Side-chain swaps in a nanobody against a DUF5776 protein

The target is a DUF5776 domain-containing protein from Vagococcus salmoninarum, or possibly one domain of it: MLEQDVQGVASGGEQFSANYYTTNPGRVRLKVRDGLYARNDLNFTGGRVGGTYPAGTIFRIVSIVRRSDGLPRLVTESGYLLTANRNYVEKV

The binder starts as this nanobody: QVQLVESGGGLVQVGGSLRLSCVVSGSVSRLLIMGWYRQAPGKRREMVADIFFTGKADYAGSVKGRFTISRDNAKKTSYLQMNNVKPEDTGVYYCRLLSSYQYWGQGTQVTVSS

Predicted complex (target, then binder):
């Protein structure tokens, strides 16, 4: 996953809408093999929880949460975090 | 202003019990996940327990079976019941709230003495 460094953009989250889901998409499917992160791992610096899932795997999204710089993250039903980057997930 | 205030820390003997509380004040959109983390001197902060808005809880392996997290949504409060405490449970305990953003309390010291 190529996740661009968006720390140089203005905070508040509005500037992320082109590359990221900024409102709850409801359900997403993985476009590539990817995984979930711990519930407090907003920076995605830790290892994936429970390994990875193949492309096509569907996750139900219960909320969007923000890093301090406004970058959105998806909260799955398990509470683990998933990228909101449209290159890696797509609303279904 | 969102504030998280822990209480209930202190000195406890090995094998004893302690109950921590965390009250959320201020306006938040949702009490999505409430949790407890801890940090011993010289170590990184580690997850102890999380509880979802649904009531589902998860625990670090080192505390499973001994600690219980619960929440009272009406009081905007989470609780960590610490039973059968061990010396390795010593540390500063921080409550955490995941809402639209992540919020942390200032921490409460728990010291387990033999």

The site on the target spans strand residues V62 to R67, G70, V75, T76, G79 and Y80, along with loop residues R39, N40, L42, S68, E77 and S78. The nanobody meets it with its binding loops, CDR1, CDR2 and CDR3, and part of its framework. Numbering runs sequentially along each chain, not by an antibody scheme.

Every structure and outcome here comes from computer prediction, with nothing measured in a lab. Each design makes one swap in the current lead, the best nanobody so far, which at first is the starting sequence.

1. What happens with D to W at position 50, in CDR2? The swap is predicted to weaken binding greatly and is dropped. The binder's D50 forms a salt bridge with target R39, whereas the tryptophan version has no reliable placement on the target. Lost charge, added bulk or both could be responsible.

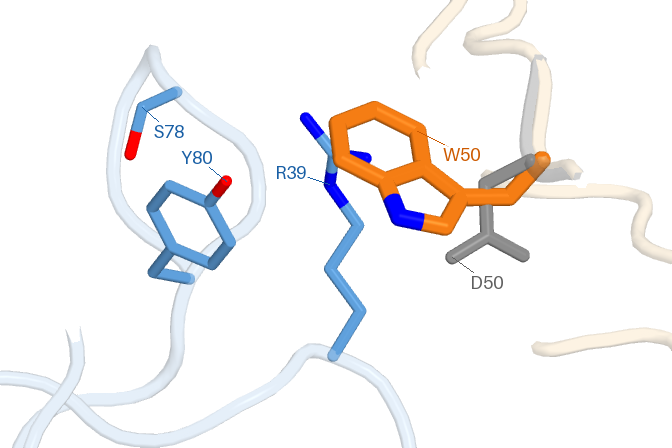
D to W at position 50, overlaid on the lead's pose, with the old side chain gray, the new one orange and target R39, S78 and Y80 blue. The close-ups each come from a single predicted structure, whose polar contacts are dashed; only those that persist from model to model count as bonds in the text.

2. How does D to Q at position 58, also in CDR2, fare? The modelled interaction gets much weaker, so D58 stays. This aspartate also pairs with target R39. Glutamine can make hydrogen bonds but has no charge to offer the arginine, which may be why no dependable complex emerges.

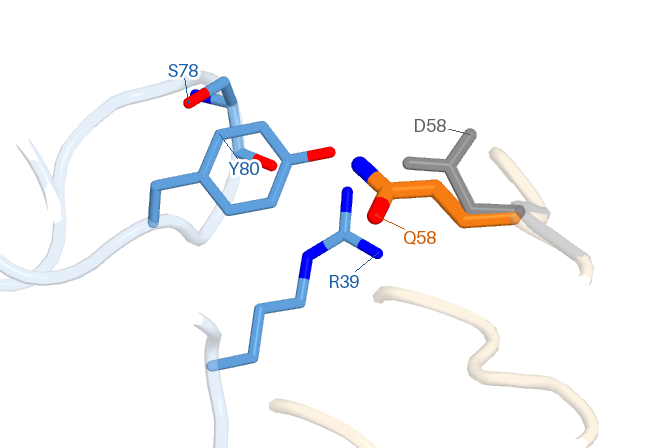
D to Q at position 58, overlaid on the lead's pose near target R39, S78 and Y80.

3. What about Q to R at position 102, in CDR3? This design is predicted to bind far more weakly and is set aside. Q102 rests against target L42, and with arginine the docking becomes uncertain. A longer, charged side chain plausibly sits poorly beside that greasy leucine.

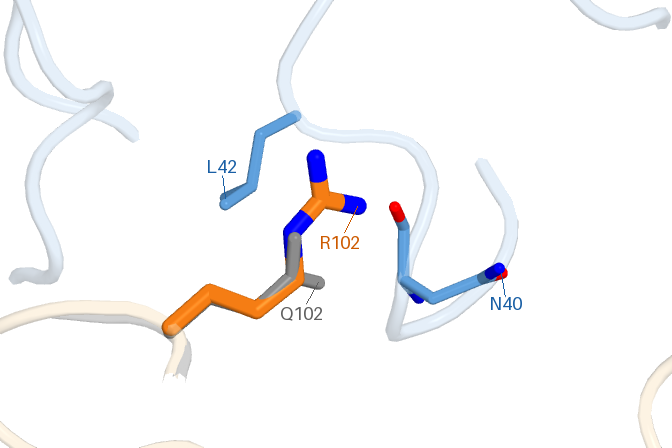
Q to R at position 102, overlaid on the lead's pose near target N40 and L42.

4. Does I to L at position 33, in CDR1, make a difference? Predicted binding is about the same, and the current lead stands. I33 only grazes target G79, while leucine lies against target R39, and the binder's F52 gains contact with target V75. These similar hydrophobic side chains seem interchangeable here, despite the new contacts.

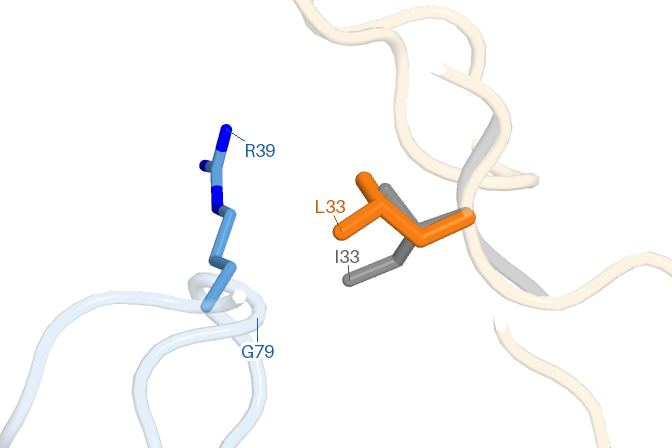
I to L at position 33, with target R39 and G79.

5. What follows from R to N at position 30, in CDR1? The modelled interaction hardly changes, and R30 is retained. Arginine donates a hydrogen bond to the backbone of target V62, whereas the shorter asparagine just brushes target S63. That bond, and the positive charge, appear to be dispensable.

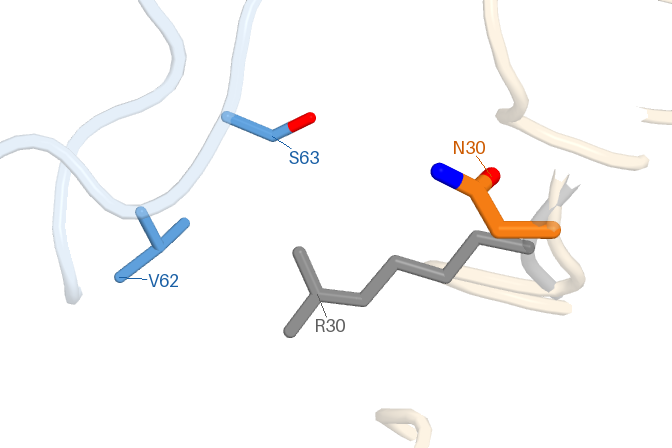
R to N at position 30, with target V62 and S63.

6. Where does L to F at position 98, in CDR3, take the design? It is predicted to bind much more weakly, so leucine stays. L98 makes a hydrophobic contact with target V65, but the phenylalanine version cannot be placed with confidence. Since both residues are nonpolar, the larger, rigid ring is the likely difficulty.

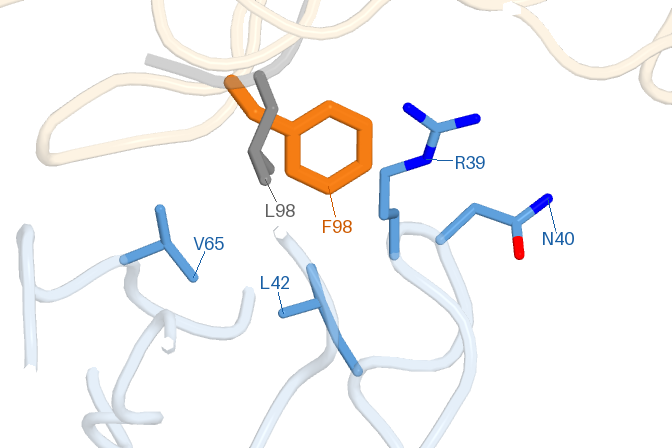
L to F at position 98, with target R39, N40, L42 and V65.

7. What is the effect of L to G at position 32, in CDR1? The swap is predicted to weaken binding sharply and is discarded. L32 only skims target S63 and V75, too little to explain why the glycine design lacks a trustworthy pose. Perhaps leucine supports the loop's shape and flexible glycine loosens it.

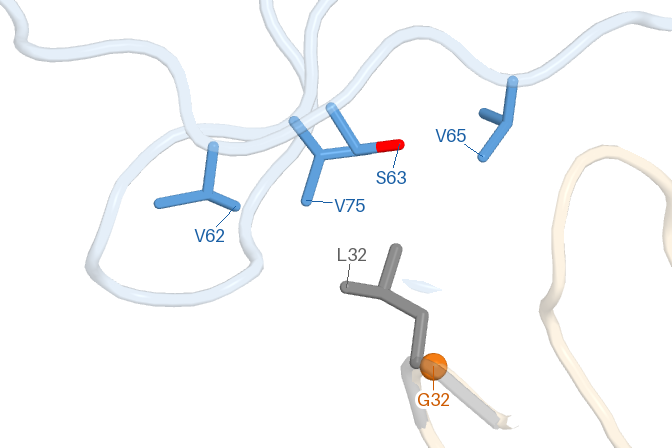
L to G at position 32, overlaid on the lead's pose near target V62, S63, V65 and V75.

8. How about D to L at position 50? The modelled interaction gets far weaker, leaving the current lead in place. Leucine is much nearer aspartate's size than tryptophan is, yet it cannot form the salt bridge to target R39, and the docking is again unreliable. Bulk alone seems an unlikely explanation.

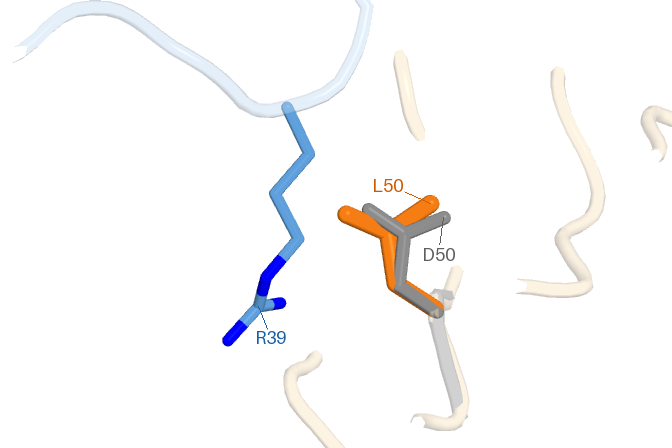
D to L at position 50, overlaid on the lead's pose near target R39.

9. What does F to Y at position 52, in CDR2, do? It is predicted to weaken binding severely, so F52 remains. The phenylalanine ring lies against target S78 and G79, and no convincing arrangement appears with tyrosine. Its added hydroxyl may lack either room or a hydrogen-bond partner.

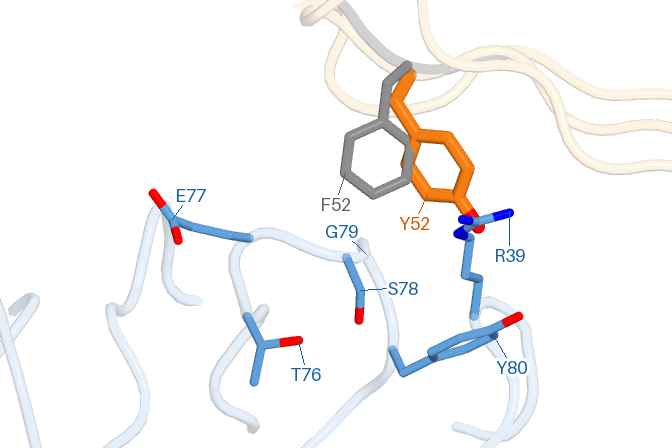
F to Y at position 52, overlaid on the lead's pose near target R39 and T76 to Y80.

10. And D to N at position 50? This design is predicted to bind far more weakly and is dropped. Asparagine nearly matches aspartate in shape, but is neutral, and the complex becomes uncertain. Taken with the tryptophan and leucine results, this points to the negative charge facing target R39 as what matters.

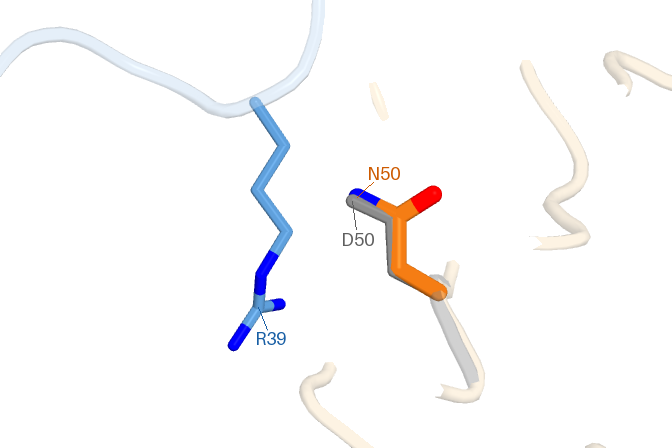
D to N at position 50, overlaid on the lead's pose near target R39.

11. What comes of L to P at position 32? The modelled interaction gets weaker, and leucine is kept. Proline still grazes target S63 but no longer V75, and the nanobody shifts. Binder F52 trades target S78 for V75 and binder L98 reaches target L42, while binder Y37 leaves target N40 and binder R96 loses its hydrogen bond to target R39. Proline's constrained backbone may reshape CDR1, with effects across the interface.

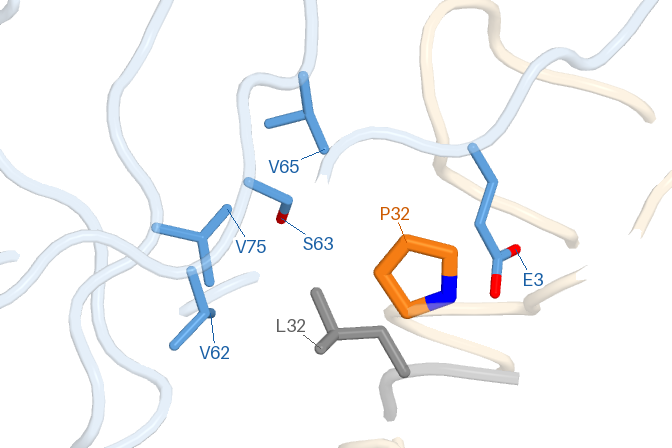
L to P at position 32, with target V62, S63, V65 and V75.

12. How does L to D at position 32 compare with the current lead? It is predicted to bind much more weakly and goes no further. Leucine's light touch on target S63 and V75 gives way to an unsettled pose. Like glycine and proline, aspartate lacks a sizeable hydrophobic side chain, which this loop may need.

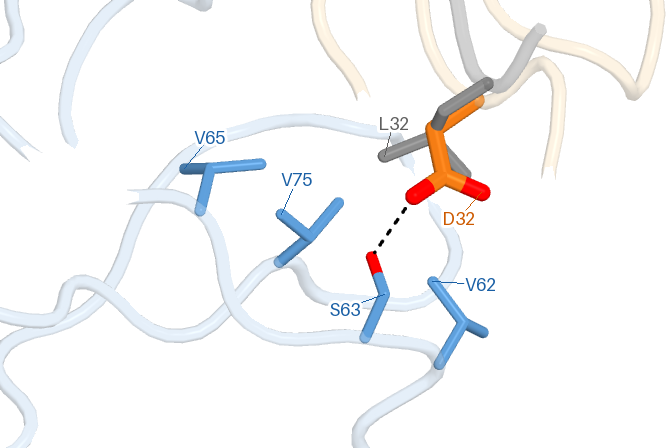
L to D at position 32, with target V62, S63, V65 and V75.

13. What if the swap is I to N at position 33? The modelled interaction gets far weaker, so I33 stays. Its faint contact with target G79 does not explain why the asparagine design cannot be placed reliably. Because leucine is tolerated, nonpolar character probably matters, perhaps for packing within the nanobody.

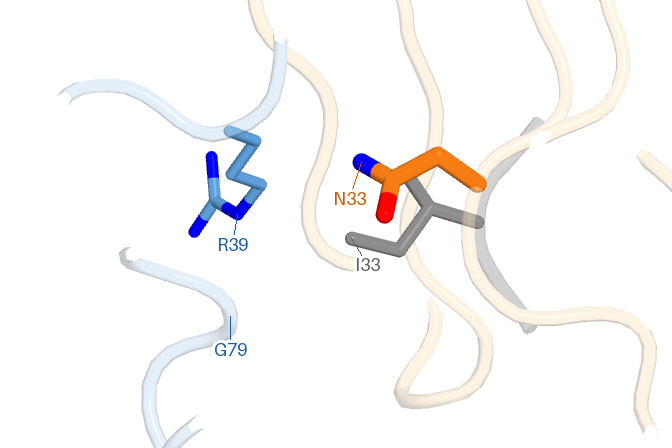
I to N at position 33, with target R39 and G79.

14. What does R to E at position 96, in CDR3, bring? The swap is predicted to weaken binding greatly and is rejected. R96 hydrogen-bonds to the backbone of target R39 and leans on target N40, while glutamate yields no credible complex. It cannot donate such a bond, and its negative charge may be unwelcome at this spot.

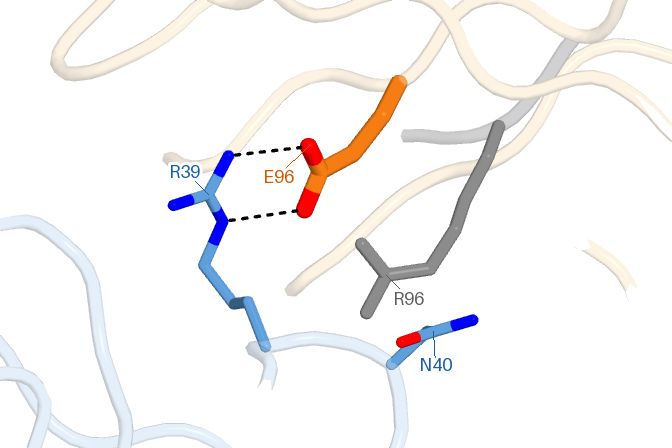
R to E at position 96, with target R39 and N40.

15. How does L to R at position 98 turn out? The design is predicted to bind far more weakly, and the current lead holds. A long, charged side chain replaces the leucine against target V65, and the placement becomes doubtful. Alongside the phenylalanine result, this suggests a space suited to a nonpolar residue of moderate size.

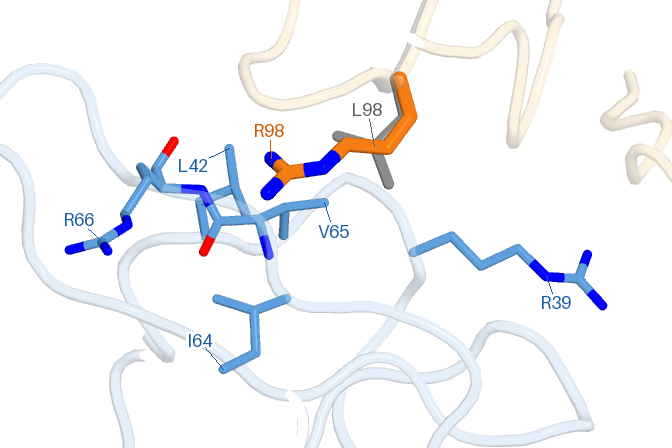
L to R at position 98, overlaid on the lead's pose near target R39, L42 and I64 to R66.

16. What about R to N at position 96? Predicted binding is essentially unchanged, so the swap is not adopted. Asparagine gives up the bond to target R39's backbone but makes its own to target N40. A positive charge seems unnecessary here if the side chain can still make a suitable hydrogen bond.

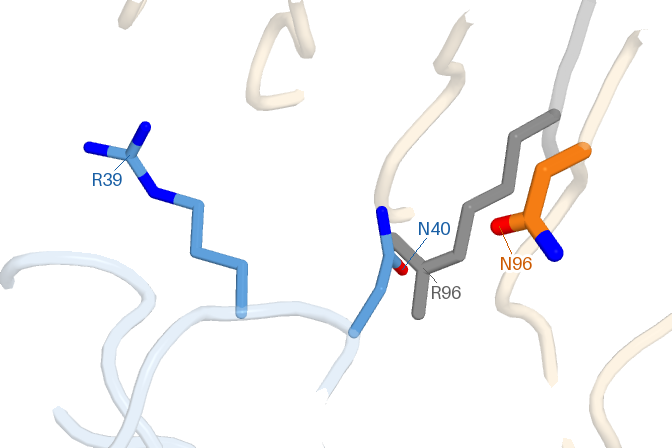
R to N at position 96, with target R39 and N40.

17. What happens with Y to W at position 101, in CDR3? This design is predicted to bind more tightly and becomes the current lead. Tyrosine lies against target R66 and R67; tryptophan keeps both and extends to S68 and G70. Binder F52 also picks up target V75. The broader ring probably helps by covering more of this surface, where arginine side chains make good partners for aromatics.

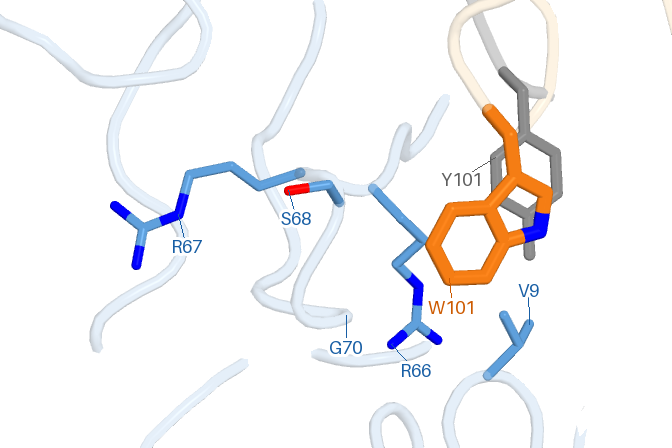
Y to W at position 101, with target R66, R67, S68 and G70.

18. With W101 in place, what does S to G at position 100, in CDR3, do? The modelled interaction gets stronger, and the swap is carried forward. Both residues make the same backbone-to-backbone hydrogen bond with target R66, so the differences lie elsewhere. Binder framework residue M47 now meets target N40, and binder F52 meets target R39. Meanwhile target N40 loses a hydrogen bond from binder Y37 and contact with binder R96, and W101 leaves target R67. Glycine's flexibility may let the nanobody settle better, though this exchange of contacts gives no clear cause.

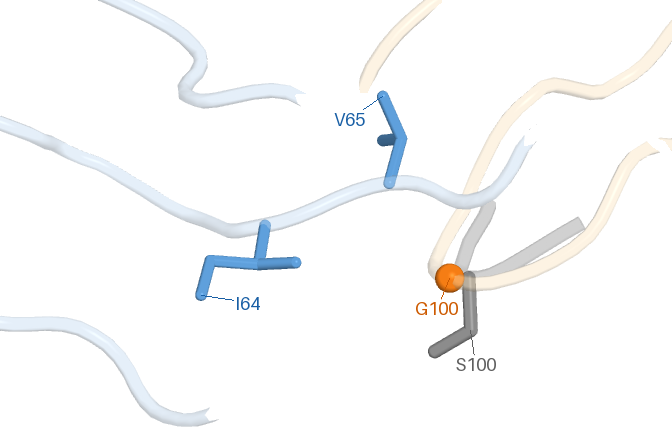
S to G at position 100, with target I64 and V65.

The best design combines Y to W at position 101 with S to G at position 100: QVQLVESGGGLVQVGGSLRLSCVVSGSVSRLLIMGWYRQAPGKRREMVADIFFTGKADYAGSVKGRFTISRDNAKKTSYLQMNNVKPEDTGVYYCRLLSGWQYWGQGTQVTVSS

It is predicted to bind far more tightly than the starting nanobody, although confidence in its modelled interface is only moderate.

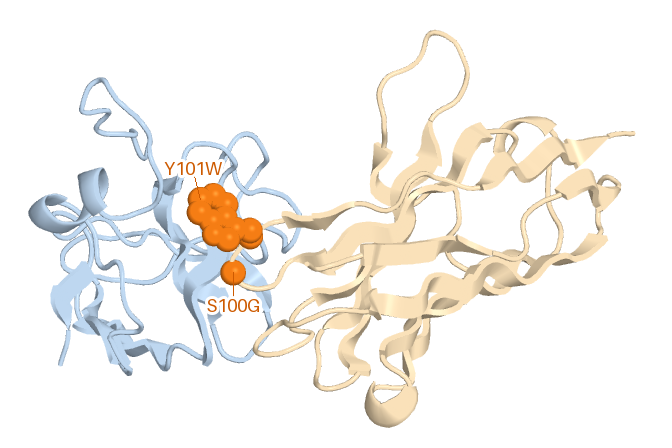
The whole final complex, with the target pale blue, the binder pale orange and the side chains that differ from the start as orange spheres.

So what does this target want from a binder? The predictions favor negative charges at binder positions 50 and 58 to pair with target R39, phenylalanine at 52 against target S78 and G79, and leucine at 98 against target V65 and L42. They prefer tryptophan at 101 beside target R66 and G70, next to a glycine at 100 that keeps the backbone bond to R66. In CDR1 they favor leucine at 32 and isoleucine or leucine at 33, while binder positions 30 and 96 each tolerate asparagine in the starting design.

They argue against neutralizing either aspartate, adding a hydroxyl at 52, putting phenylalanine or arginine at 98, or introducing glutamate at 96 or arginine at 102. They also discourage giving up the branched hydrophobic side chains at 32 and 33, however slight their starting contacts with the target look.